# Editing a minibinder against a DinB family protein

Our target is a DinB family protein from Alkalicoccobacillus.

Target sequence: MKEEIKELLNETFNGPDGTRSWYTETKKGSGLLGTIEGISAGDASTNLRGTTIAAHTHHTMYHITVCKNAIKKIDVKSDWGISWKIKDVSEDEWNEIKKGLEDEYKEFVDLIDQSELSSVTLRMILANLAHSAYHLGAIRQLVKEL

Starting minibinder: GMSAAEILRSFVQLVRQVVDRYLNGDDDDGDFGGLSDDQKETLYNAAERLVVLLEKETNDPEEIKEMREDLDDFREFLNS

In silico complex, binder last:
Amino acid sequence: MKEEIKELLNETFNGPDGTRSWYTETKKGSGLLGTIEGISAGDASTNLRGTTIAAHTHHTMYHITVCKNAIKKIDVKSDWGISWKIKDVSEDEWNEIKKGLEDEYKEFVDLIDQSELSSVTLRMILANLAHSAYHLGAIRQLVKEL
Amino acid sequence: GMSAAEILRSFVQLVRQVVDRYLNGDDDDGDFGGLSDDQKETLYNAAERLVVLLEKETNDPEEIKEMREDLDDFREFLNS
Repeated sequence: MKEEIKELLNETFNGPDGTRSWYTETKKGSGLLGTIEGISAGDASTNLRGTTIAAHTHHTMYHITVCKNAIKKIDVKSDWGISWKIKDVSEDEWNEIKKGLEDEYKEFVDLIDQSELSSVTLRMILANLAHSAYHLGAIRQLVKEL
Repeated sequence: GMSAAEILRSFVQLVRQVVDRYLNGDDDDGDFGGLSDDQKETLYNAAERLVVLLEKETNDPEEIKEMREDLDDFREFLNS
């Protein structure tokens, strides 16, 4: 069970590893991390439909942190409004957000490996998969509109 | 532990909660005026792939049938 769910998370964030994917595009780099890798801070800050790619990327990273804290039973108040406040980024800020998303994903996978697959843990993994798939679709749409 | 069918239902319910939050809530950044084609594609493919993986974890034909019916209902939800 763990390995199968981690496979879905890996395809969402990293895309396929050189094999055909049924979930994402077959091209390497079609996941969240690959989709944002080639985007400049200027493009990530471009207002599209009242939002930006930077805002969606930061919000996706924030959701991972919330799920990790829930699994660890760390009582931290979530503020979803703050997760959307970053919209216009410098090159340095954009690089930090991209690195942060990658680091949060890797830490989430490590946490899953170290945790028993309780109903709470499984629910948090499924919640993150649902949220990340939603925003992968949103970011792909915004990239097309650049 | 959760059964295969319960895992799929939980995933679908969590997707509905995300969609409802953005379409019916006040989160302007998450609301595209409905689901985009790319969002429908990524959400359905996640659910379909999850069913494929869960079918390998169960030998119960009633669970498999239930999951396939739930997947069809989910497709209708996304395209509604």

The structures and effects we discuss come from computation, so treat them as plausible predictions that no experiment has checked.

## L43I

We begin with the starting design as our reference and make L43I, in the binder's second helix. This variant is predicted to bind far more weakly. Leu43 rests against the target's Ala133 and Tyr134, whereas with isoleucine the binder cannot be placed reliably. Isoleucine branches right beside the backbone, which may be awkward where two helices meet. We keep leucine.

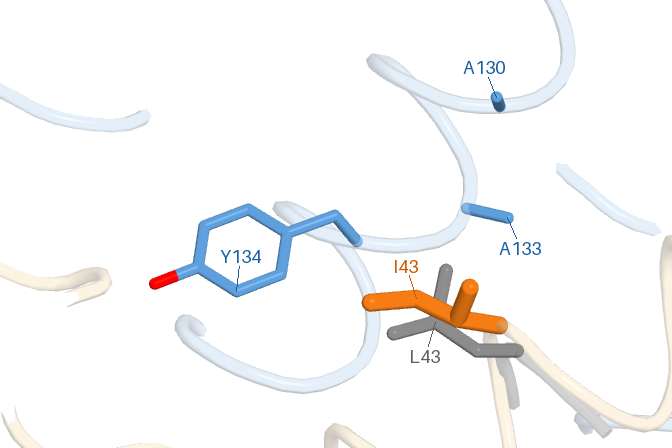
L43I beside target Ala130, Ala133 and Tyr134, with the old side chain gray, the new one orange and target residues blue. Only one of the repeated predictions is pictured each time, with dashes for its possible hydrogen bonds; only those that persist from model to model count as bonds in the text.

## R49N

Farther along that helix, R49N also gives much weaker predicted binding. The binder's Arg49 forms a salt bridge with target Glu7 and lies against target Leu8. Asparagine is short and neutral, so it probably replaces neither contact, and the variant has no dependable binding arrangement. Arginine stays.

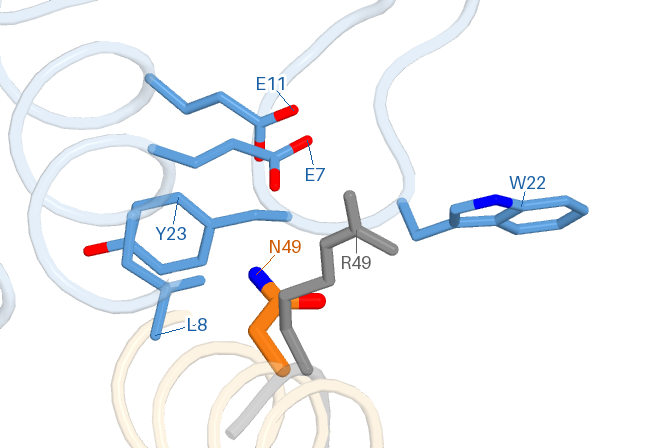
R49N laid onto the reference pose, with target Glu7, Leu8 and Glu11.

## L50F

Next door we try L50F, and predicted binding weakens sharply. The binder's Leu50 meets the target's Leu8, a simple hydrophobic pairing. Phenylalanine is hydrophobic too, but its broad, rigid ring may not fit the space. That is an inference, since the modelled complex is too uncertain to inspect. We retain leucine.

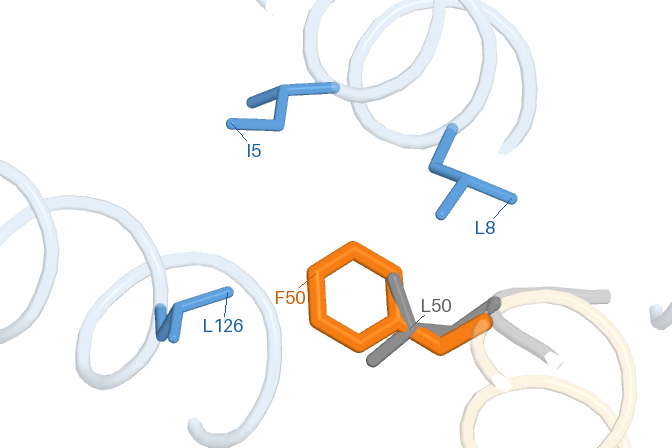
L50F among target Ile5, Leu8 and Leu126.

## L43F

Back at position 43, the L43F variant is predicted to bind about as tightly as the reference. The ring keeps leucine's contacts with target Ala133 and Tyr134 and adds Ala130. Elsewhere there are trades: binder Gln39 gains a hydrogen bond to the backbone of target Tyr134, while binder Tyr22 loses one to target His135. So there is room here, suggesting that isoleucine's trouble is its shape. With no net gain, Leu43 remains.

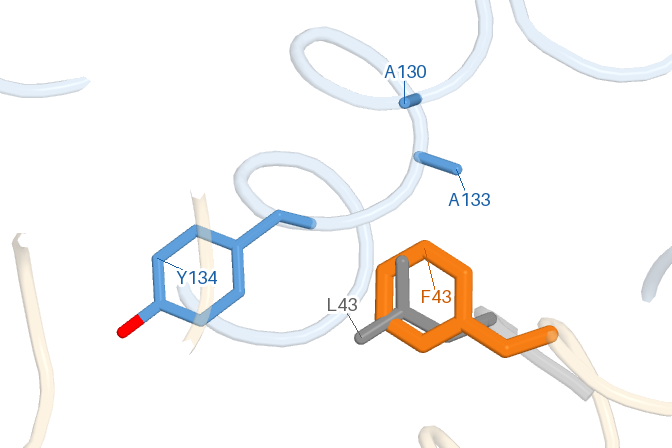
L43F with target Ala130, Ala133 and Tyr134.

## R49I

What about R49I? The prediction is far weaker binding, with no trustworthy placement on the target. Isoleucine could in principle offer target Leu8 a hydrophobic partner, but it cannot form the salt bridge to target Glu7. Taken with asparagine, this suggests that the position needs arginine's charge, its reach, or both. The reference is unchanged.

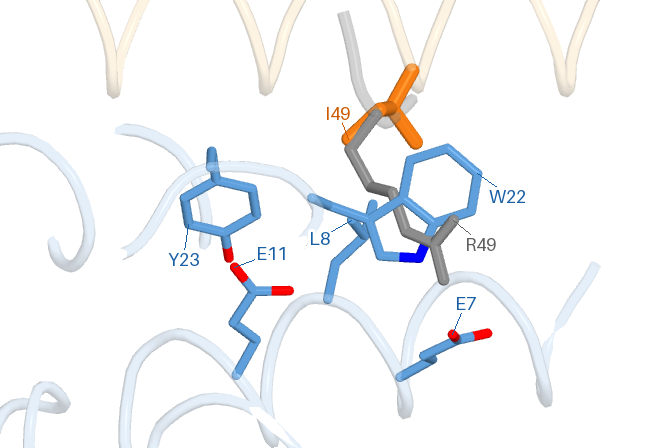
R49I near target Glu7, Leu8, Glu11 and Trp22.

## F32Y

Now we move to the loop between the binder's first two helices, where F32Y is predicted to bind much more weakly. Phe32 nestles among the target's Arg49, His56, Ala138, Gln141 and Leu142. Of these, tyrosine keeps only the target's Arg49. The sole chemical difference is a hydroxyl, so the site seems to lack either the room or a polar partner for it. We keep phenylalanine.

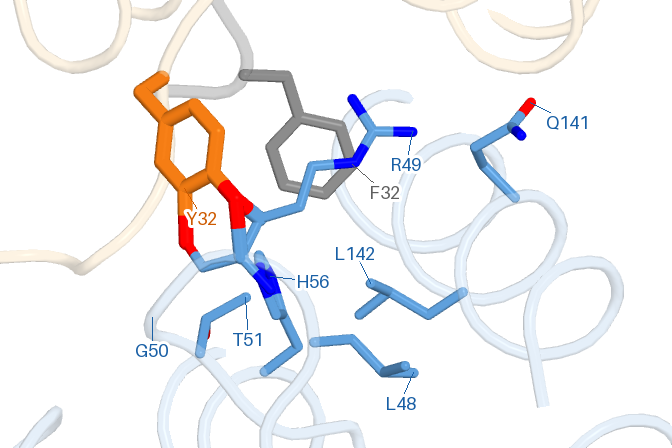
F32Y with target Arg49, His56, Gln141 and Leu142.

## D29A

In the same loop, D29A yields a variant predicted to bind more tightly. Both aspartate and alanine touch target Trp84 and use their backbone to hydrogen bond with target His56, so the contacts do not explain the gain. Perhaps removing a charge from this very acidic loop eases repulsion within it, or lowers the cost of lying against a tryptophan. We carry D29A forward in our new reference.

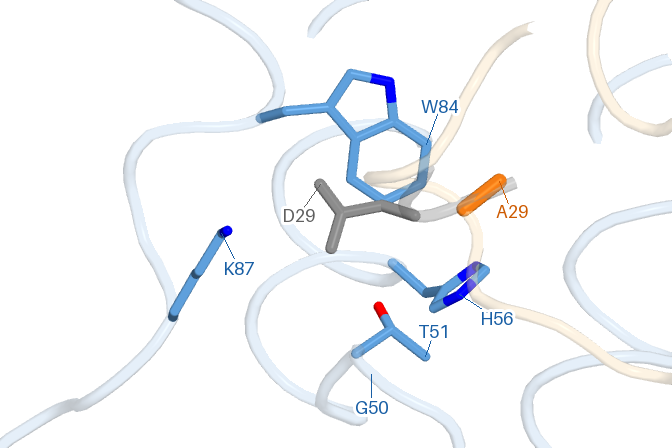
D29A beside target His56, Trp84 and Lys87.

## F32L

On that background we make F32L, and expected binding becomes far weaker. In the reference, Phe32 sits against target Arg49, Ala138, Gln141 and Leu142; leucine only grazes them. Contacts fade farther away too, with binder Phe11 leaving target Leu126 and binder Asp38 leaving target Gly137 and Arg140. Being hydrophobic is apparently insufficient here, and we drop the edit.

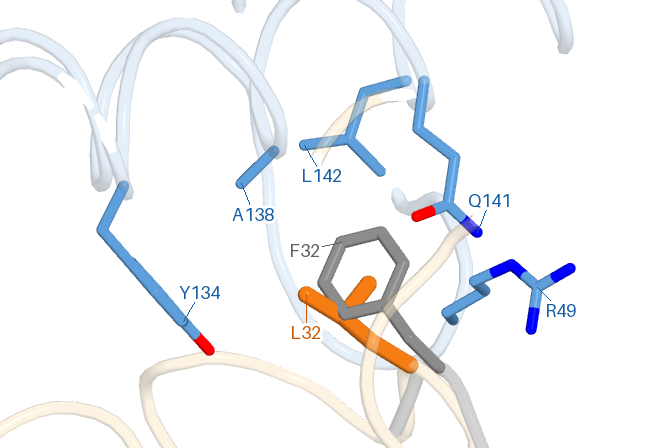
F32L among target Arg49, Ala138, Gln141 and Leu142.

## F32Q

With F32Q, the design is again predicted to bind much more weakly. Glutamine puts a flexible, polar amide where the ring lies against target Ala138, Leu142 and their neighbours, and no convincing complex emerges. It probably supplies too little nonpolar surface for this site. Phe32 stays.

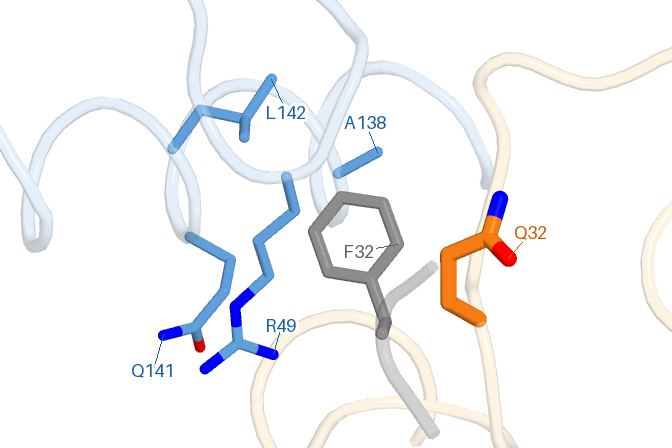
F32Q with target Arg49, Ala138, Gln141 and Leu142.

## L50A

Returning to the second helix, L50A greatly weakens predicted binding. Alanine is probably too short to reach target Leu8 as leucine does, though the binder's position becomes too uncertain to tell. Notice that we have now gone both larger and smaller at this position, and the results point to a close requirement for size. We hold on to Leu50.

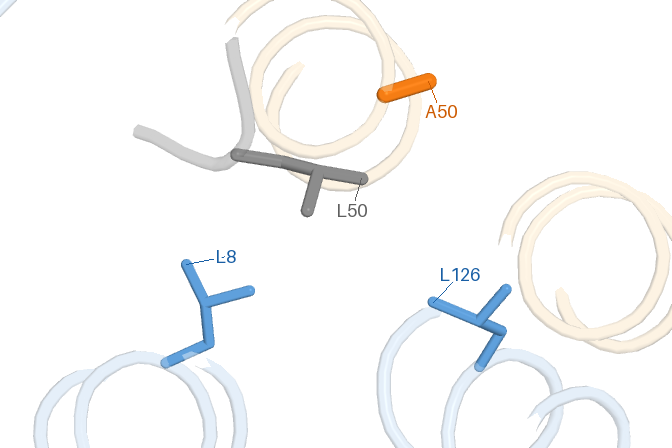
L50A superimposed on the reference pose, with target Leu8 and Leu126.

## N45E

Also in the second helix, N45E is predicted to bind far more weakly. The reference's Asn45 only brushes target Trp22, Tyr23 and Thr24, so its contacts hardly account for so large a loss, and the variant offers no reliable structure. One possibility is that a new negative charge is unwelcome near acidic target residues such as Glu11. We keep asparagine.

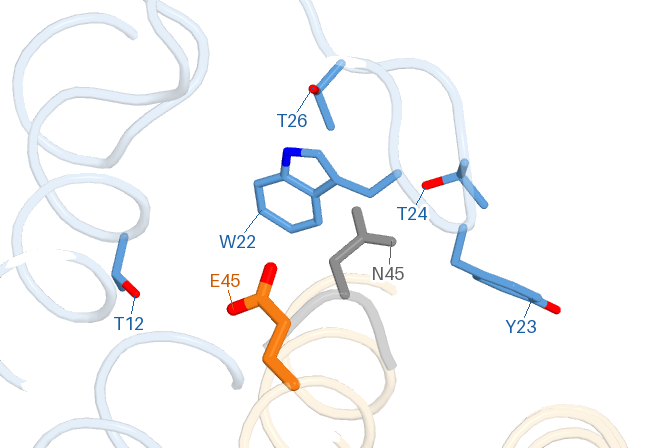
N45E laid onto the reference pose, near target Trp22, Tyr23 and Thr24.

## Y22H

Toward the end of the first helix we make Y22H, and this variant is predicted to bind more tightly. Tyr22 hydrogen bonds to the target's His59, His131 and His135, and also lies against its Trp84 and Tyr134. Histidine keeps the bonds to His59 and His135 and the contact with Tyr134, lets go of His131, and exchanges Trp84 for Trp80. Binder Gln39 also gains a hydrogen bond to the backbone of target Tyr134.

A smaller ring that can still hydrogen bond may settle more comfortably into this polar, aromatic cluster. Y22H joins D29A in the reference.

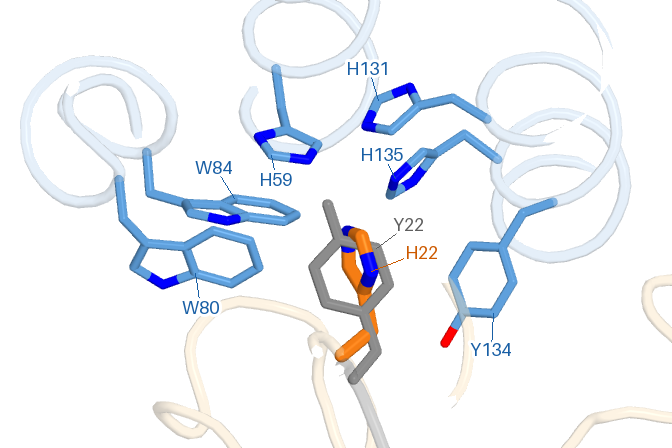
Y22H among target His59, Trp80, Trp84, His131, Tyr134 and His135.

## N45Y

At position 45 again, N45Y leaves predicted binding about where it is. Asparagine in this reference touches target Tyr23. Tyrosine instead reaches target Glu11, Pro16 and Trp22, forming a hydrogen bond with Glu11, yet these new contacts bring no clear benefit. Tolerance of a large, neutral residue fits the idea that glutamate's charge is the difficulty. We stay with Asn45.

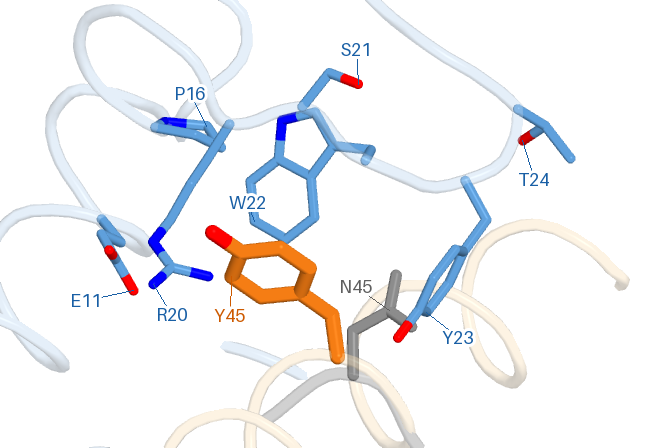
N45Y beside target Glu11, Pro16, Trp22 and Tyr23.

## D28Q

The loop edit D28Q makes little difference to predicted binding. Glutamine gives up aspartate's salt bridge to target Lys87, but still touches target Trp84, and its backbone still hydrogen bonds to target Thr51. That salt bridge therefore seems dispensable, as charge pairs often are when water competes for them. The reference keeps Asp28.

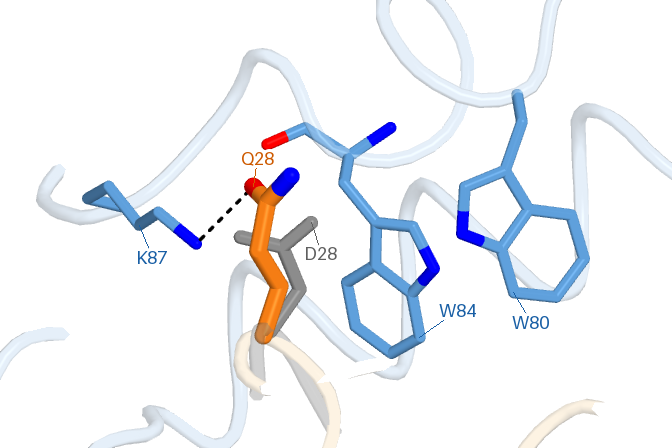
D28Q with target Trp80, Trp84 and Lys87.

## F32I

Now consider F32I, for which computed binding is much weaker. Isoleucine only skims the target's Arg49 and loses the ring's contacts with Ala138, Gln141 and Leu142. Hydrogen bonds also disappear between the backbone of binder Asp31 and target Arg49, and between binder Gln39 and the backbone of target Tyr134. The flat phenyl ring may both fill its site and hold the surrounding binder in place. We leave it there.

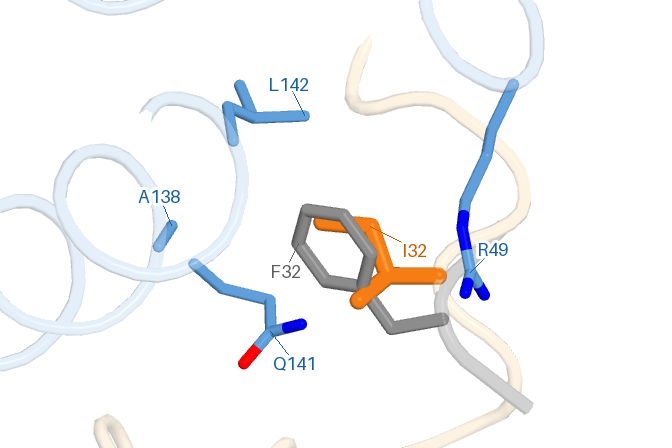
F32I among target Arg49, Ala138, Gln141 and Leu142.

## V18N

In the first helix, V18N is predicted to bind about as well as the reference. Valine touches target His131 and Tyr134, while asparagine keeps only His131. Meanwhile, binder Thr42 gains a hydrogen bond to the backbone of target Gly137. The partly polar surroundings of position 18 may explain why a small amide is acceptable. We do not carry it forward.

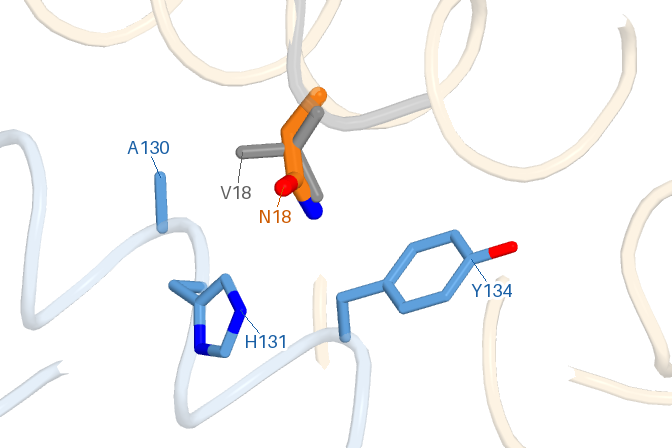
V18N near target Ala130, His131 and Tyr134.

## E41D

Shortening an acid in the second helix with E41D has essentially no effect on predicted binding. Glu41 makes only glancing contact with target Glu25, and aspartate has no consistent partner on the target. There seems to be little here to lose, and Glu41 stays.

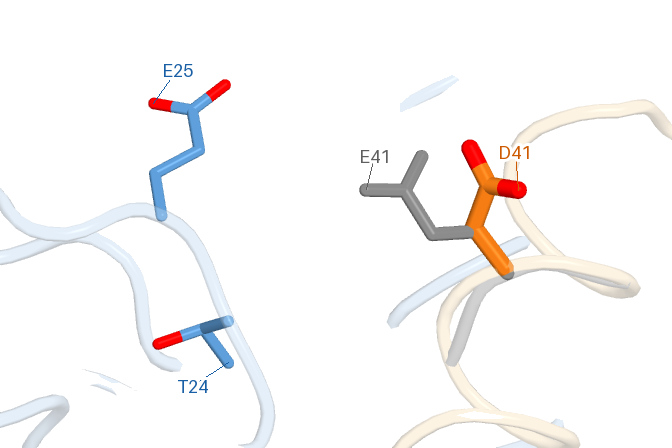
E41D beside target Thr24 and Glu25.

## E57D

Near that helix's far end, E57D gives much the same predicted binding as the reference. Glu57 touches target Met1 and sits close to the like charge of target Glu4. Aspartate loses the Met1 contact but remains near Glu4, suggesting that the contact matters little and that any repulsion persists. We keep Glu57.

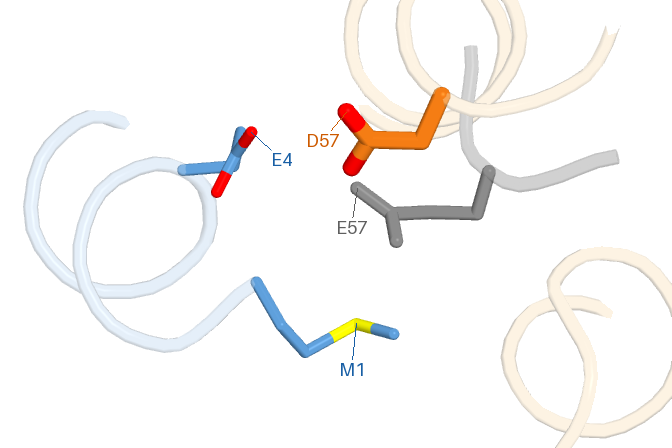
E57D with target Met1 and Glu4.

## D29A and Y22H together

Our best design carries D29A and Y22H. It is predicted to bind far more tightly than the starting design, and its interface is modelled with confidence.

Final sequence: GMSAAEILRSFVQLVRQVVDRHLNGDDDAGDFGGLSDDQKETLYNAAERLVVLLEKETNDPEEIKEMREDLDDFREFLNS

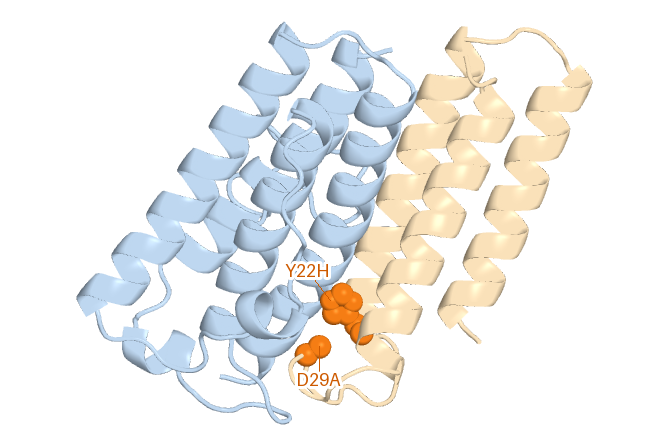
The whole final complex, with the target pale blue, the binder pale orange and the D29A and Y22H side chains as orange spheres.

So what does this target want from a binder? In the loop, the predictions favor phenylalanine at 32, against target Arg49, Ala138, Gln141 and Leu142, and alanine over aspartate at 29, beside target Trp84. In the first helix, they favor histidine over tyrosine at 22, offering a compact hydrogen bonding ring to target His59 and His135. That helix also lays Ile7, Phe11 and Leu14 around target Leu126, although no variant tests them.

Along the second helix, the predictions favor a long, positive arginine at 49 for target Glu7 and Glu11, a medium-sized leucine at 50 for target Leu8, and leucine or phenylalanine at 43 for target Ala133 and Tyr134. Binder positions 18, 28, 41 and 57 each tolerate the one replacement tried, and 45 accepts tyrosine.

To preserve predicted binding, avoid tyrosine, leucine, isoleucine or glutamine at 32, isoleucine at 43, glutamate at 45, shorter neutral residues at 49, and side chains much larger or smaller than leucine at 50.